Nanobody design against the cyanophage baseplate Pam3 plug gp18 domain-containing protein

The target is the cyanophage baseplate Pam3 plug gp18 domain-containing protein from Yersinia: MTQLINLESTPNQSLTIRLENSRYEIVLNTLNDDLLSISIFRNGLSLIKGVRVMPYTLLLPKHLQLNDGNFYFDTPDDEYPHYERFIDNHRFYYIPATEV

The starting nanobody and first baseline, numbered sequentially along its chain, is: QVQLQESGGGLVQAGGSLRLSCAASGHTLIALKTGWFRQAPGKEREFVGAISWPSGSTSYADSVKDRFTISRDNAKNTVYLEMNNLKPEDTAVYYCAAIDPYYGSKNPYKRFGYWGQGTQVTVSS

Modelled complex:
């Protein structure tokens, strides 16, 4: 099932989380009000680094996703995700491979 | 690949109600966001409303706010548009659409990558 990932309302953060069969490290950096950057590592391997986050867009391109899940942000009215709203309605999700 | 099929259109009297359905089939569920659009003869296609997954958050155009409700049934892979207190100006072809989750864009029309064929709604005075 699609799983909500809890984030803090801070402009820069990192977290480690186990999802399905993998250990992910996720790094978020806020560069300005409309520019959230994300890096994602799976089992120590960098999949994406410093990518701008767009709402409702899967973060891993298909060739890096393969048989694994993916990530996206859900925001009202397609707002760019912003850290002040992470505990509110800018939500970060993991979607399992079987649902993508 | 997502295939979308609208149903439930027809003729209804002003003040009446109608419920449209958007059934999804294919590779993915009506994925992250599904919207309803409409197009009256001689006019540009306009946004009606949308619903997001899994939050269920909805948004609506001002012209239909408080009269239209969008909901979804995940078990049936179906999104609904419940239209109440219909007016002649609601007459249009109604389309459901879903975003392409691999294609990010600031252009709203490019974000919705999958479209149904449309269903006619006619509201008589």
């Amino acid at each position: 099932m699609t799983q909500l990932i809890n984030l803090e309302s801070t402009p820069n953060q990192s977290l480690t989380i186990r999802l399905e069969n993998s250990r992910y490290e996720i790094v978020l950096n806020t560069l300005n009000d409309d520019l959230l950057s994300i890096s994602i590592f799976r089992n120590g391997l960098s999949l994406i680094k410093g990518v701008r986050v767009m709402p409702y867009t899967l973060l891993l391109p298909k060739h890096l996703q393969l048989n694994d899940g993916n990530f996206y942000f859900d925001t009202p009215d397609d707002e760019y995700p912003h850290y002040e709203r992470f505990i509110d309605n800018h939500r970060f999700y993991y979607i399992p491979a079987t649902e993508v | 690949q997502v295939q979308l099929q609208e149903s439930g259109g027809g003729l209804v009297q002003a003040g009446g109600s109608l419920r449209l359905s958007c059934a999804a089939s294919g590779h993915t569920l009506i994925a992250l966001k599904t919207g309803w659009f409409r197009q009256a003869p001689g006019k540009e296609r306009e946004f009606v409303g949308a619903i997001s997954w899994p939050s269920g958050s909805t948004s609506y155009a001002d012209s239909v706010k408080d009269r239209f409700t969008i909901s979804r049934d995940n078990a049936k892979n179906t999104v609904y548009l419940e239209m109440n207190n219909l007016k002649p100006e609601d007459t249009a072809v109604y389309y459901c659409a879903a975003i392409d989750p691999y294609y990010g864009s600031k252009n709203p029309y490019k974000r919705f990558g999958y479209w149904g064929q449309g269903t006619q709604v006619t509201v008589s005075s």

All structures and binding changes here are computed predictions, not measurements.

What happens when the nanobody takes L to H at position 32 and S to E at position 52? Predicted binding is reduced, and the baseline stays. In CDR1, L32 rests against the target's Y72, whereas H32 only grazes target Y56. In CDR2, E52 loses serine's hydrogen bond to target Y56 and sits near the like-charged target D74. Lost packing and repulsion may both contribute.

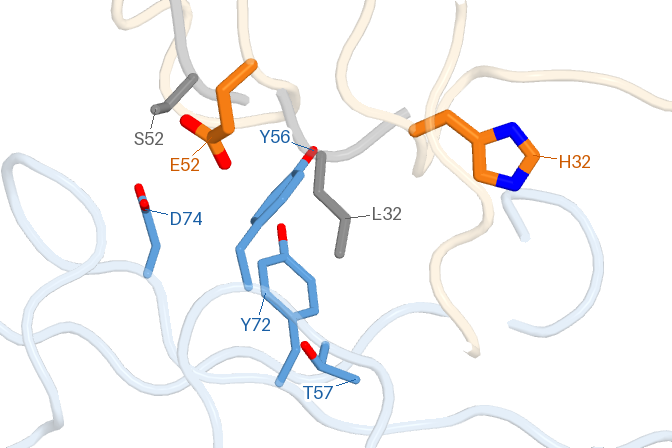
S to E at position 52 and L to H at position 32, with old side chains gray, new ones orange, and target Y56, Y72 and D74 blue. Dashes in these pictures mark polar contacts in a single prediction; the description keeps to bonds found in a majority of the models.

How does G to Y at position 104 in CDR3 fare? It outperforms the baseline in silico and is carried forward. Glycine merely brushes target T57, while tyrosine lies against target M54, P55 and T57. Covering this largely nonpolar patch apparently outweighs the lost contact between binder K106 and target Y80.

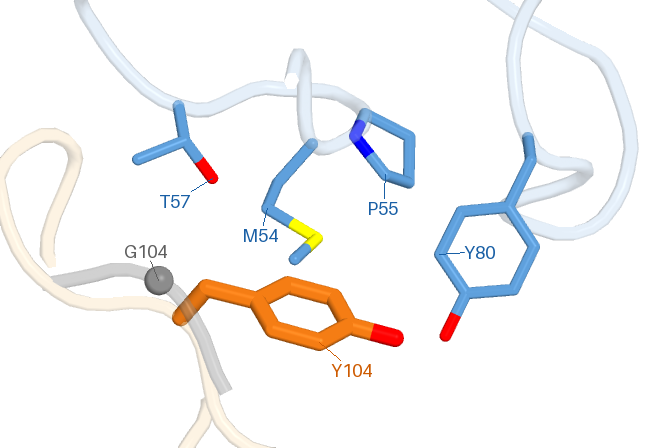
G to Y at position 104, with target M54, P55, T57 and Y80.

What follows from P to E at position 54 with I to V at position 99? The pair is expected to enhance affinity and joins the baseline. E54 meets target T2 and Y93 as proline does, and the smaller V99 hardly reaches target Y56. Binder I30 and S55 gain packing against target V100 and R91, respectively, while binder W53 loses its backbone hydrogen bond to target Y72 and binder R111 its salt bridge to target D78. These mixed changes leave the cause unclear.

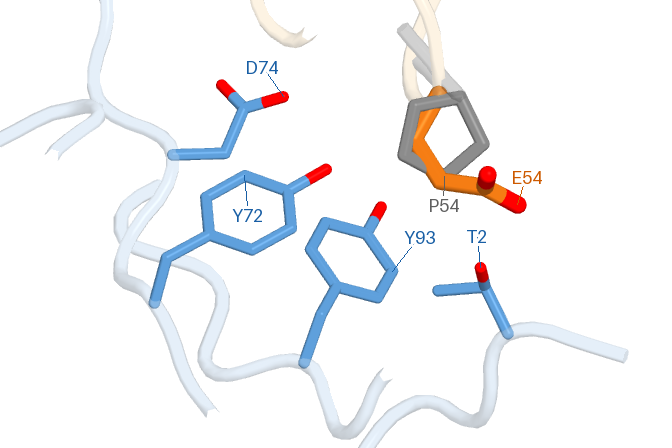
P to E at position 54, with target T2, Y72, D74 and Y93.

What does Y to L at position 104 do? It is predicted to weaken binding, so tyrosine stays. Leucine contacts target T57 instead of M54 and P55, and binder K106 ends up near the similarly positive target R52. Being hydrophobic seems insufficient here without a broad ring.

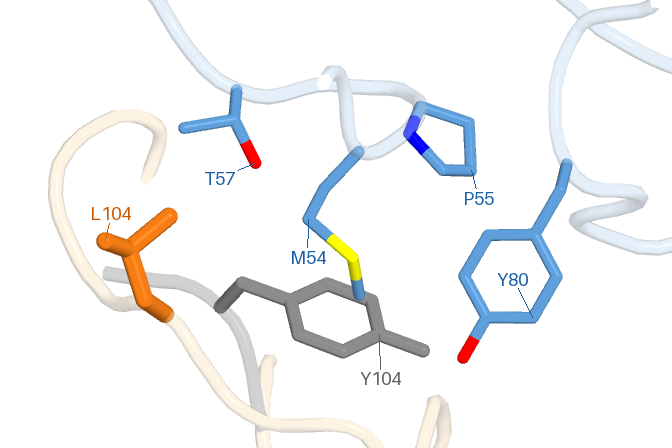
Y to L at position 104, with target M54, P55, T57 and Y80.

How does a candidate with S to Q at position 52 and S to G at position 55 compare? It is far inferior by the score and is dropped. Q52 adds a hydrogen bond to target Y56, but G55 gives up serine's hydrogen bond to target D74 and its packing against target R91. Those losses, or extra bulk at 52, could be responsible.

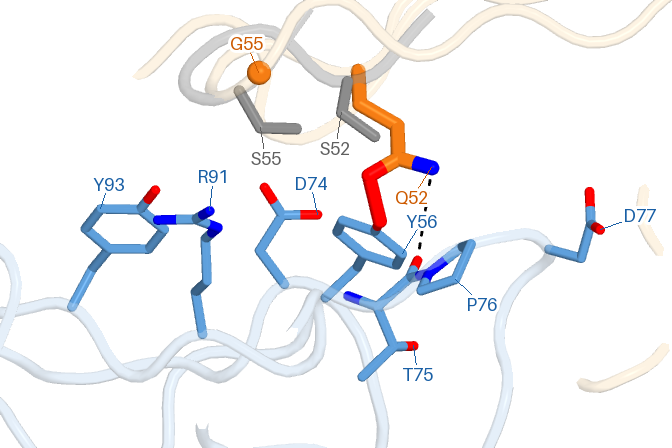
S to Q at position 52 and S to G at position 55, with target Y56, D74 and R91.

What about Y to F at position 104 with R to L at position 111? Predicted binding is essentially unchanged, and the baseline stands. F104 still covers target M54 and P55 and also reaches D78 and Y80. L111 loses arginine's hydrogen bonds to target T57 and the backbone of P55 and Y56, and binder Y102 loses its bond to target Q65. New packing may offset these polar losses.

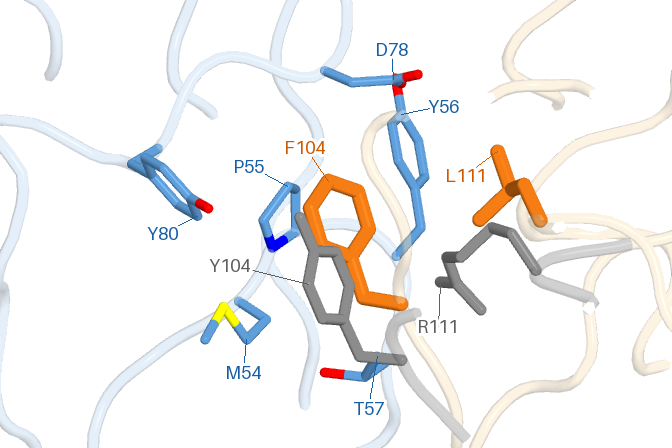
Y to F at position 104 and R to L at position 111, with target M54, P55, Y56, T57, D78 and Y80.

What comes of L to M at position 32 and Y to L at position 102? The candidate underperforms in silico and is set aside. M32 preserves contact with target Y56 and Y72. L102, however, only skims target L58 and K62, where tyrosine sits snugly, and lacks the hydroxyl that bonds to target Q65. Binder I30 also leaves target V100. Position 102 is the likelier cause, though it is not isolated.

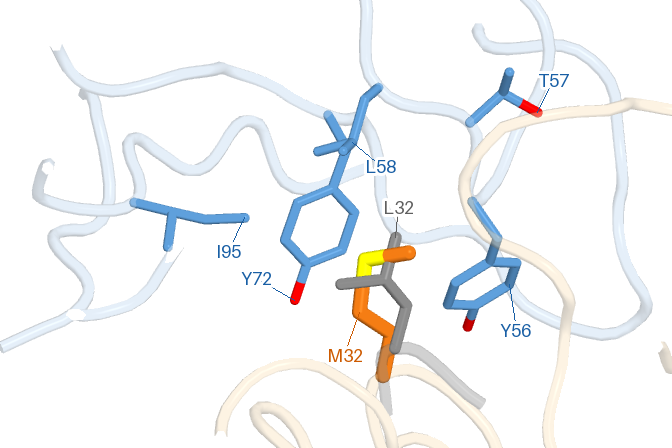
L to M at position 32, with target Y56, L58 and Y72.

How do L to G at position 29 and S to A at position 52 affect the design? They are predicted to strengthen binding, and this candidate becomes the baseline. L29 has no lasting target contact, and G29 lightly touches target I95 and E99. Alanine lies against target Y56 as serine does. The contacts do not explain the gain, although a methyl group may suit that ring better than a hydroxyl that no longer bonds to it.

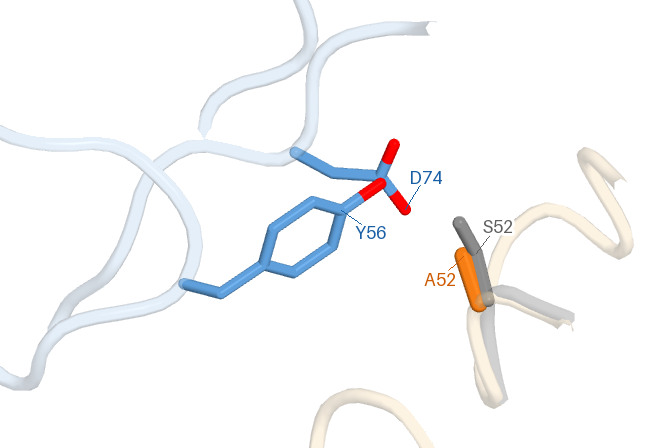
S to A at position 52, with target Y56 and D74.

What is the effect of P to N at position 101 with Y to M at position 104? The pair is expected to reduce affinity, and neither mutation is kept. N101 retains proline's packing and backbone hydrogen bond with target L58. M104 keeps target M54 but trades P55 for T57. Despite some added contacts elsewhere, the result resembles that of leucine at 104, pointing to the missing ring.

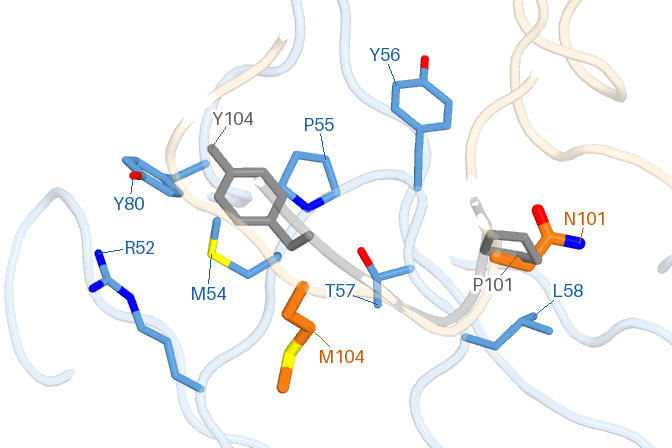
Y to M at position 104 and P to N at position 101, with target M54, P55, T57 and L58.

What does K to E at position 110 change? The candidate is level with the baseline in silico, and lysine remains. Neither side chain makes a stable contact with the target, which probably explains why reversing the charge matters so little.

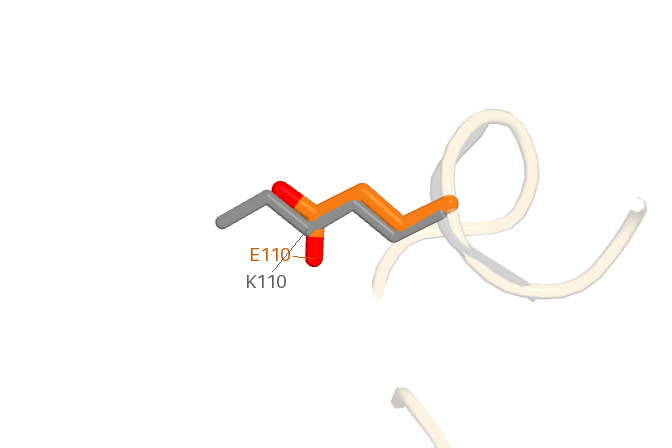
K to E at position 110, with no target residue near enough to draw.

How does Y to W at position 102 compare? Predicted binding is about the same, so tyrosine is retained. Tryptophan keeps the packing against target L58 and K62 and extends it to P61 and Q65, but loses the hydrogen bond to Q65. Its wider surface may make up for that bond.

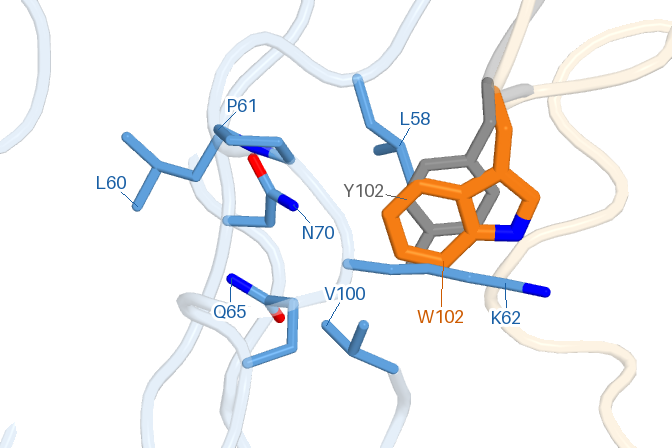
Y to W at position 102, with target L58, P61, K62 and Q65.

What happens with A to Q at position 52 and R to F at position 111? Predicted binding is sharply reduced, and both are discarded. Q52 again hydrogen-bonds to target Y56, while binder L32 and S55 lose their respective contacts with target L58 and R91. F111 leans on target Y56 but cannot replace arginine's hydrogen bonds to target P55, Y56 and T57. Since an earlier candidate loses arginine without net cost, suspicion falls on glutamine, though either mutation could contribute.

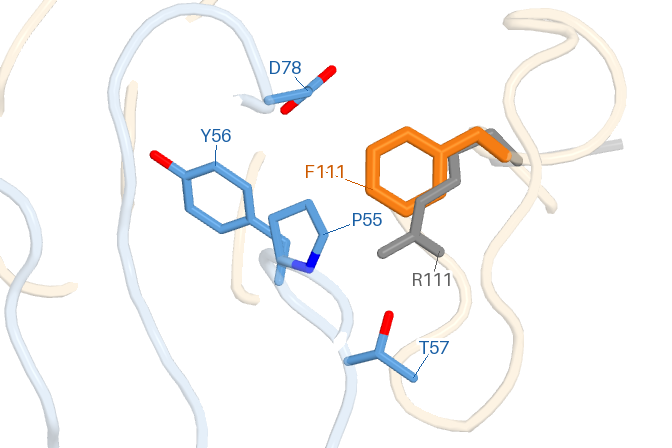
R to F at position 111, with target P55, Y56, T57 and D78.

Where does Y to D at position 104 leave the design? It is inferior by the score, and the baseline holds. Tyrosine covers target M54 and P55, whereas aspartate scarcely reaches M54. A short, charged side chain is plausibly a poor match for this nonpolar surface.

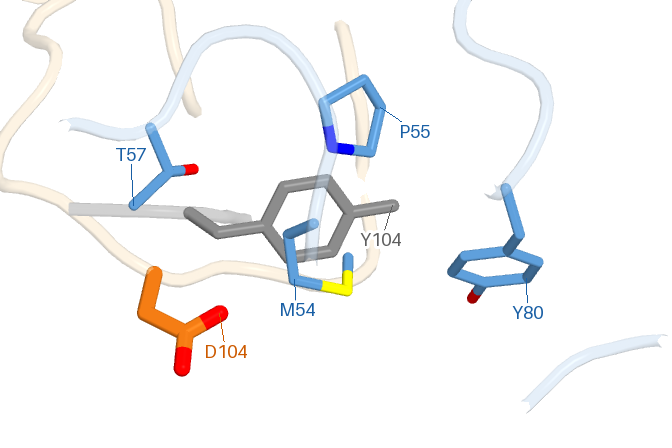
Y to D at position 104, with target M54, P55, T57 and Y80.

What results from H to F at position 27 and P to R at position 101? Expected affinity hardly moves, and neither is adopted. F27 loses only histidine's faint touch on target V100. R101 keeps the packing and backbone hydrogen bond with target L58. A bond between main chains needs no particular side chain, which may explain the tolerance.

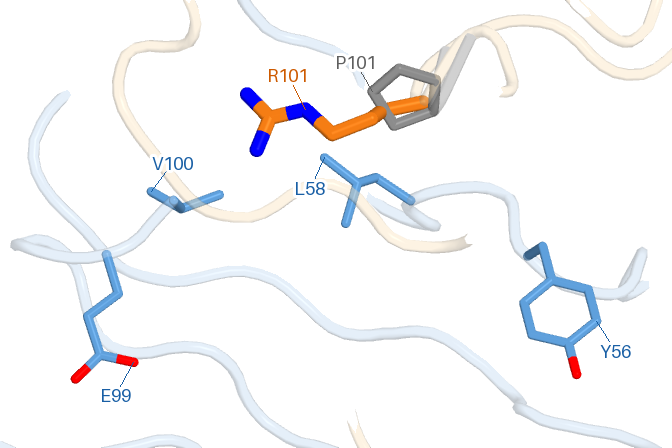
P to R at position 101, with target Y56, L58, E99 and V100.

How do L to Y at position 32 and E to D at position 54 fare? The candidate underperforms by a wide margin in silico and is dropped. Y32 makes a backbone hydrogen bond to target Y56 but loses leucine's packing against target Y56, L58 and Y72. The shorter D54 keeps target T2 and exchanges packing against Y93 for a hydrogen bond to Y72. Binder I30, A52 and S55 also lose packing, suggesting a disturbed fit across CDR1 and CDR2.

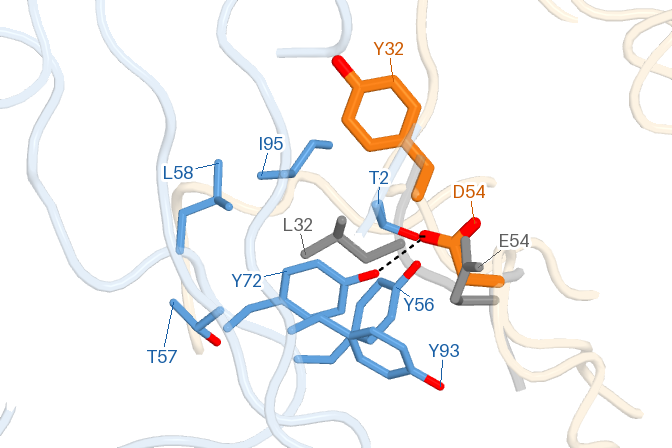
L to Y at position 32 and E to D at position 54, with target T2, Y56, L58, Y72 and Y93.

What about G to S at position 29 with Y to H at position 103? The candidate is comparable by the score, so the baseline continues. S29 settles against target E99 and hydrogen-bonds to its backbone, while position 103 only brushes target T57 with either ring. Binder L32 loses contact with target L58, perhaps cancelling any benefit.

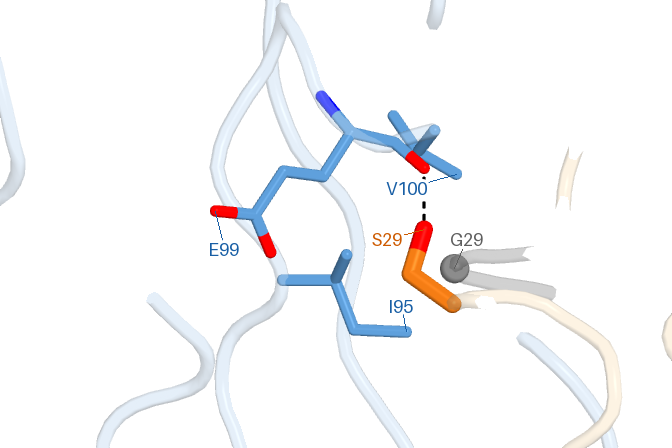
G to S at position 29, with target I95, E99 and V100.

What do S to H at position 55 and Y to H at position 102 bring? Together they are predicted to weaken binding and are not kept. H55 hydrogen-bonds to target R91 in place of D74. The smaller, more polar H102 holds target K62 but loses L58 and the bond to Q65, and binder L32 also leaves target L58. Either mutation could account for the decline.

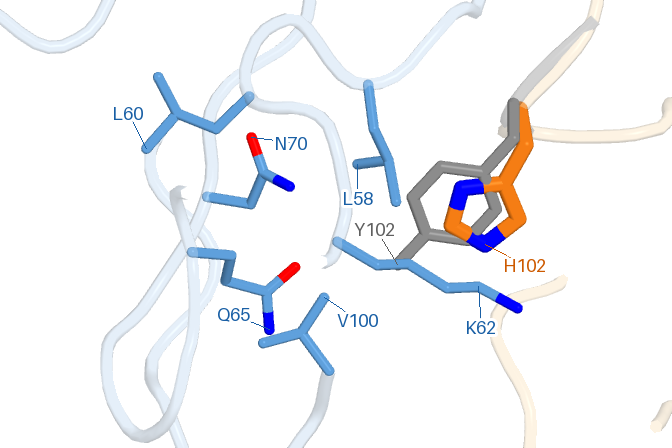
Y to H at position 102, with target L58, K62 and Q65.

What follows from E to P at position 54 and Y to G at position 104? Restoring these starting residues is expected to reduce affinity greatly, and the baseline stays. P54 still meets target T2 and Y93, but G104 uncovers target M54 and P55. Binder R111 loses its hydrogen bonds to the target backbone, and binder K106 approaches the positive target R52. The missing ring probably matters, although proline may add to the loss.

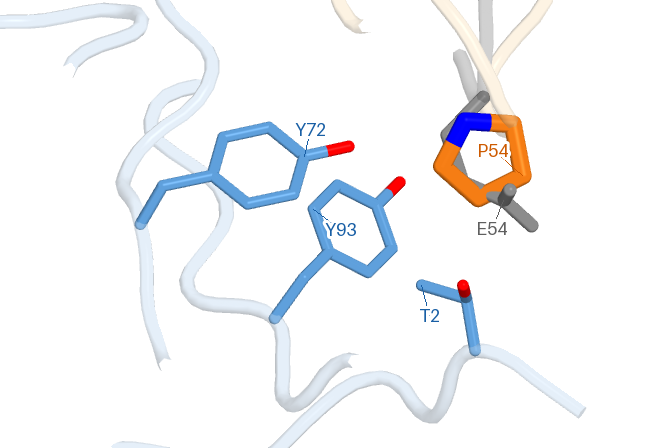
E to P at position 54, with target T2, Y72 and Y93.

The best design overall carries L to G at position 29, S to A at position 52, P to E at position 54, I to V at position 99 and G to Y at position 104. It far outperforms the starting nanobody in silico, and its interface is predicted with confidence.

Its sequence is: QVQLQESGGGLVQAGGSLRLSCAASGHTGIALKTGWFRQAPGKEREFVGAIAWESGSTSYADSVKDRFTISRDNAKNTVYLEMNNLKPEDTAVYYCAAVDPYYYSKNPYKRFGYWGQGTQVTVSS

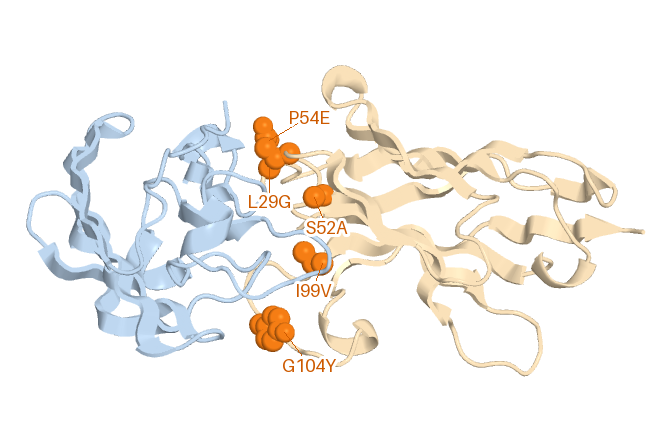
The final complex, with the target pale blue, the nanobody pale orange and side chains that differ from the start as orange spheres.

Against this target, the predictions favor aromatic side chains in CDR3. The clearest case is binder position 104, where tyrosine covers target M54 and P55; phenylalanine may also serve. Position 102 suits tyrosine or tryptophan against target L58 and K62. Position 101 pairs its backbone with target L58, and binder R111 hydrogen-bonds to the target loop from P55 to T57, although its loss can apparently be offset.

In CDR1 and CDR2, where the evidence comes from paired mutations, the predictions favor leucine at 32 against target Y56, L58 and Y72, a small alanine at 52 beside target Y56, glutamate at 54 against target T2 and Y93, and serine at 55 bonding to target D74. Binder I30 contacts target V100 and binder K33 forms a salt bridge with target D78, but neither is tested by mutation.

The predictions disfavor glycine, leucine, methionine and aspartate at 104. Less certainly, they disfavor glutamine or glutamate at 52, histidine or tyrosine at 32, glycine or histidine at 55, and leucine or histidine at 102. Overall, they favor preserving packing across the target's M54, P55, Y56 and L58 over adding a hydrogen bond at its expense.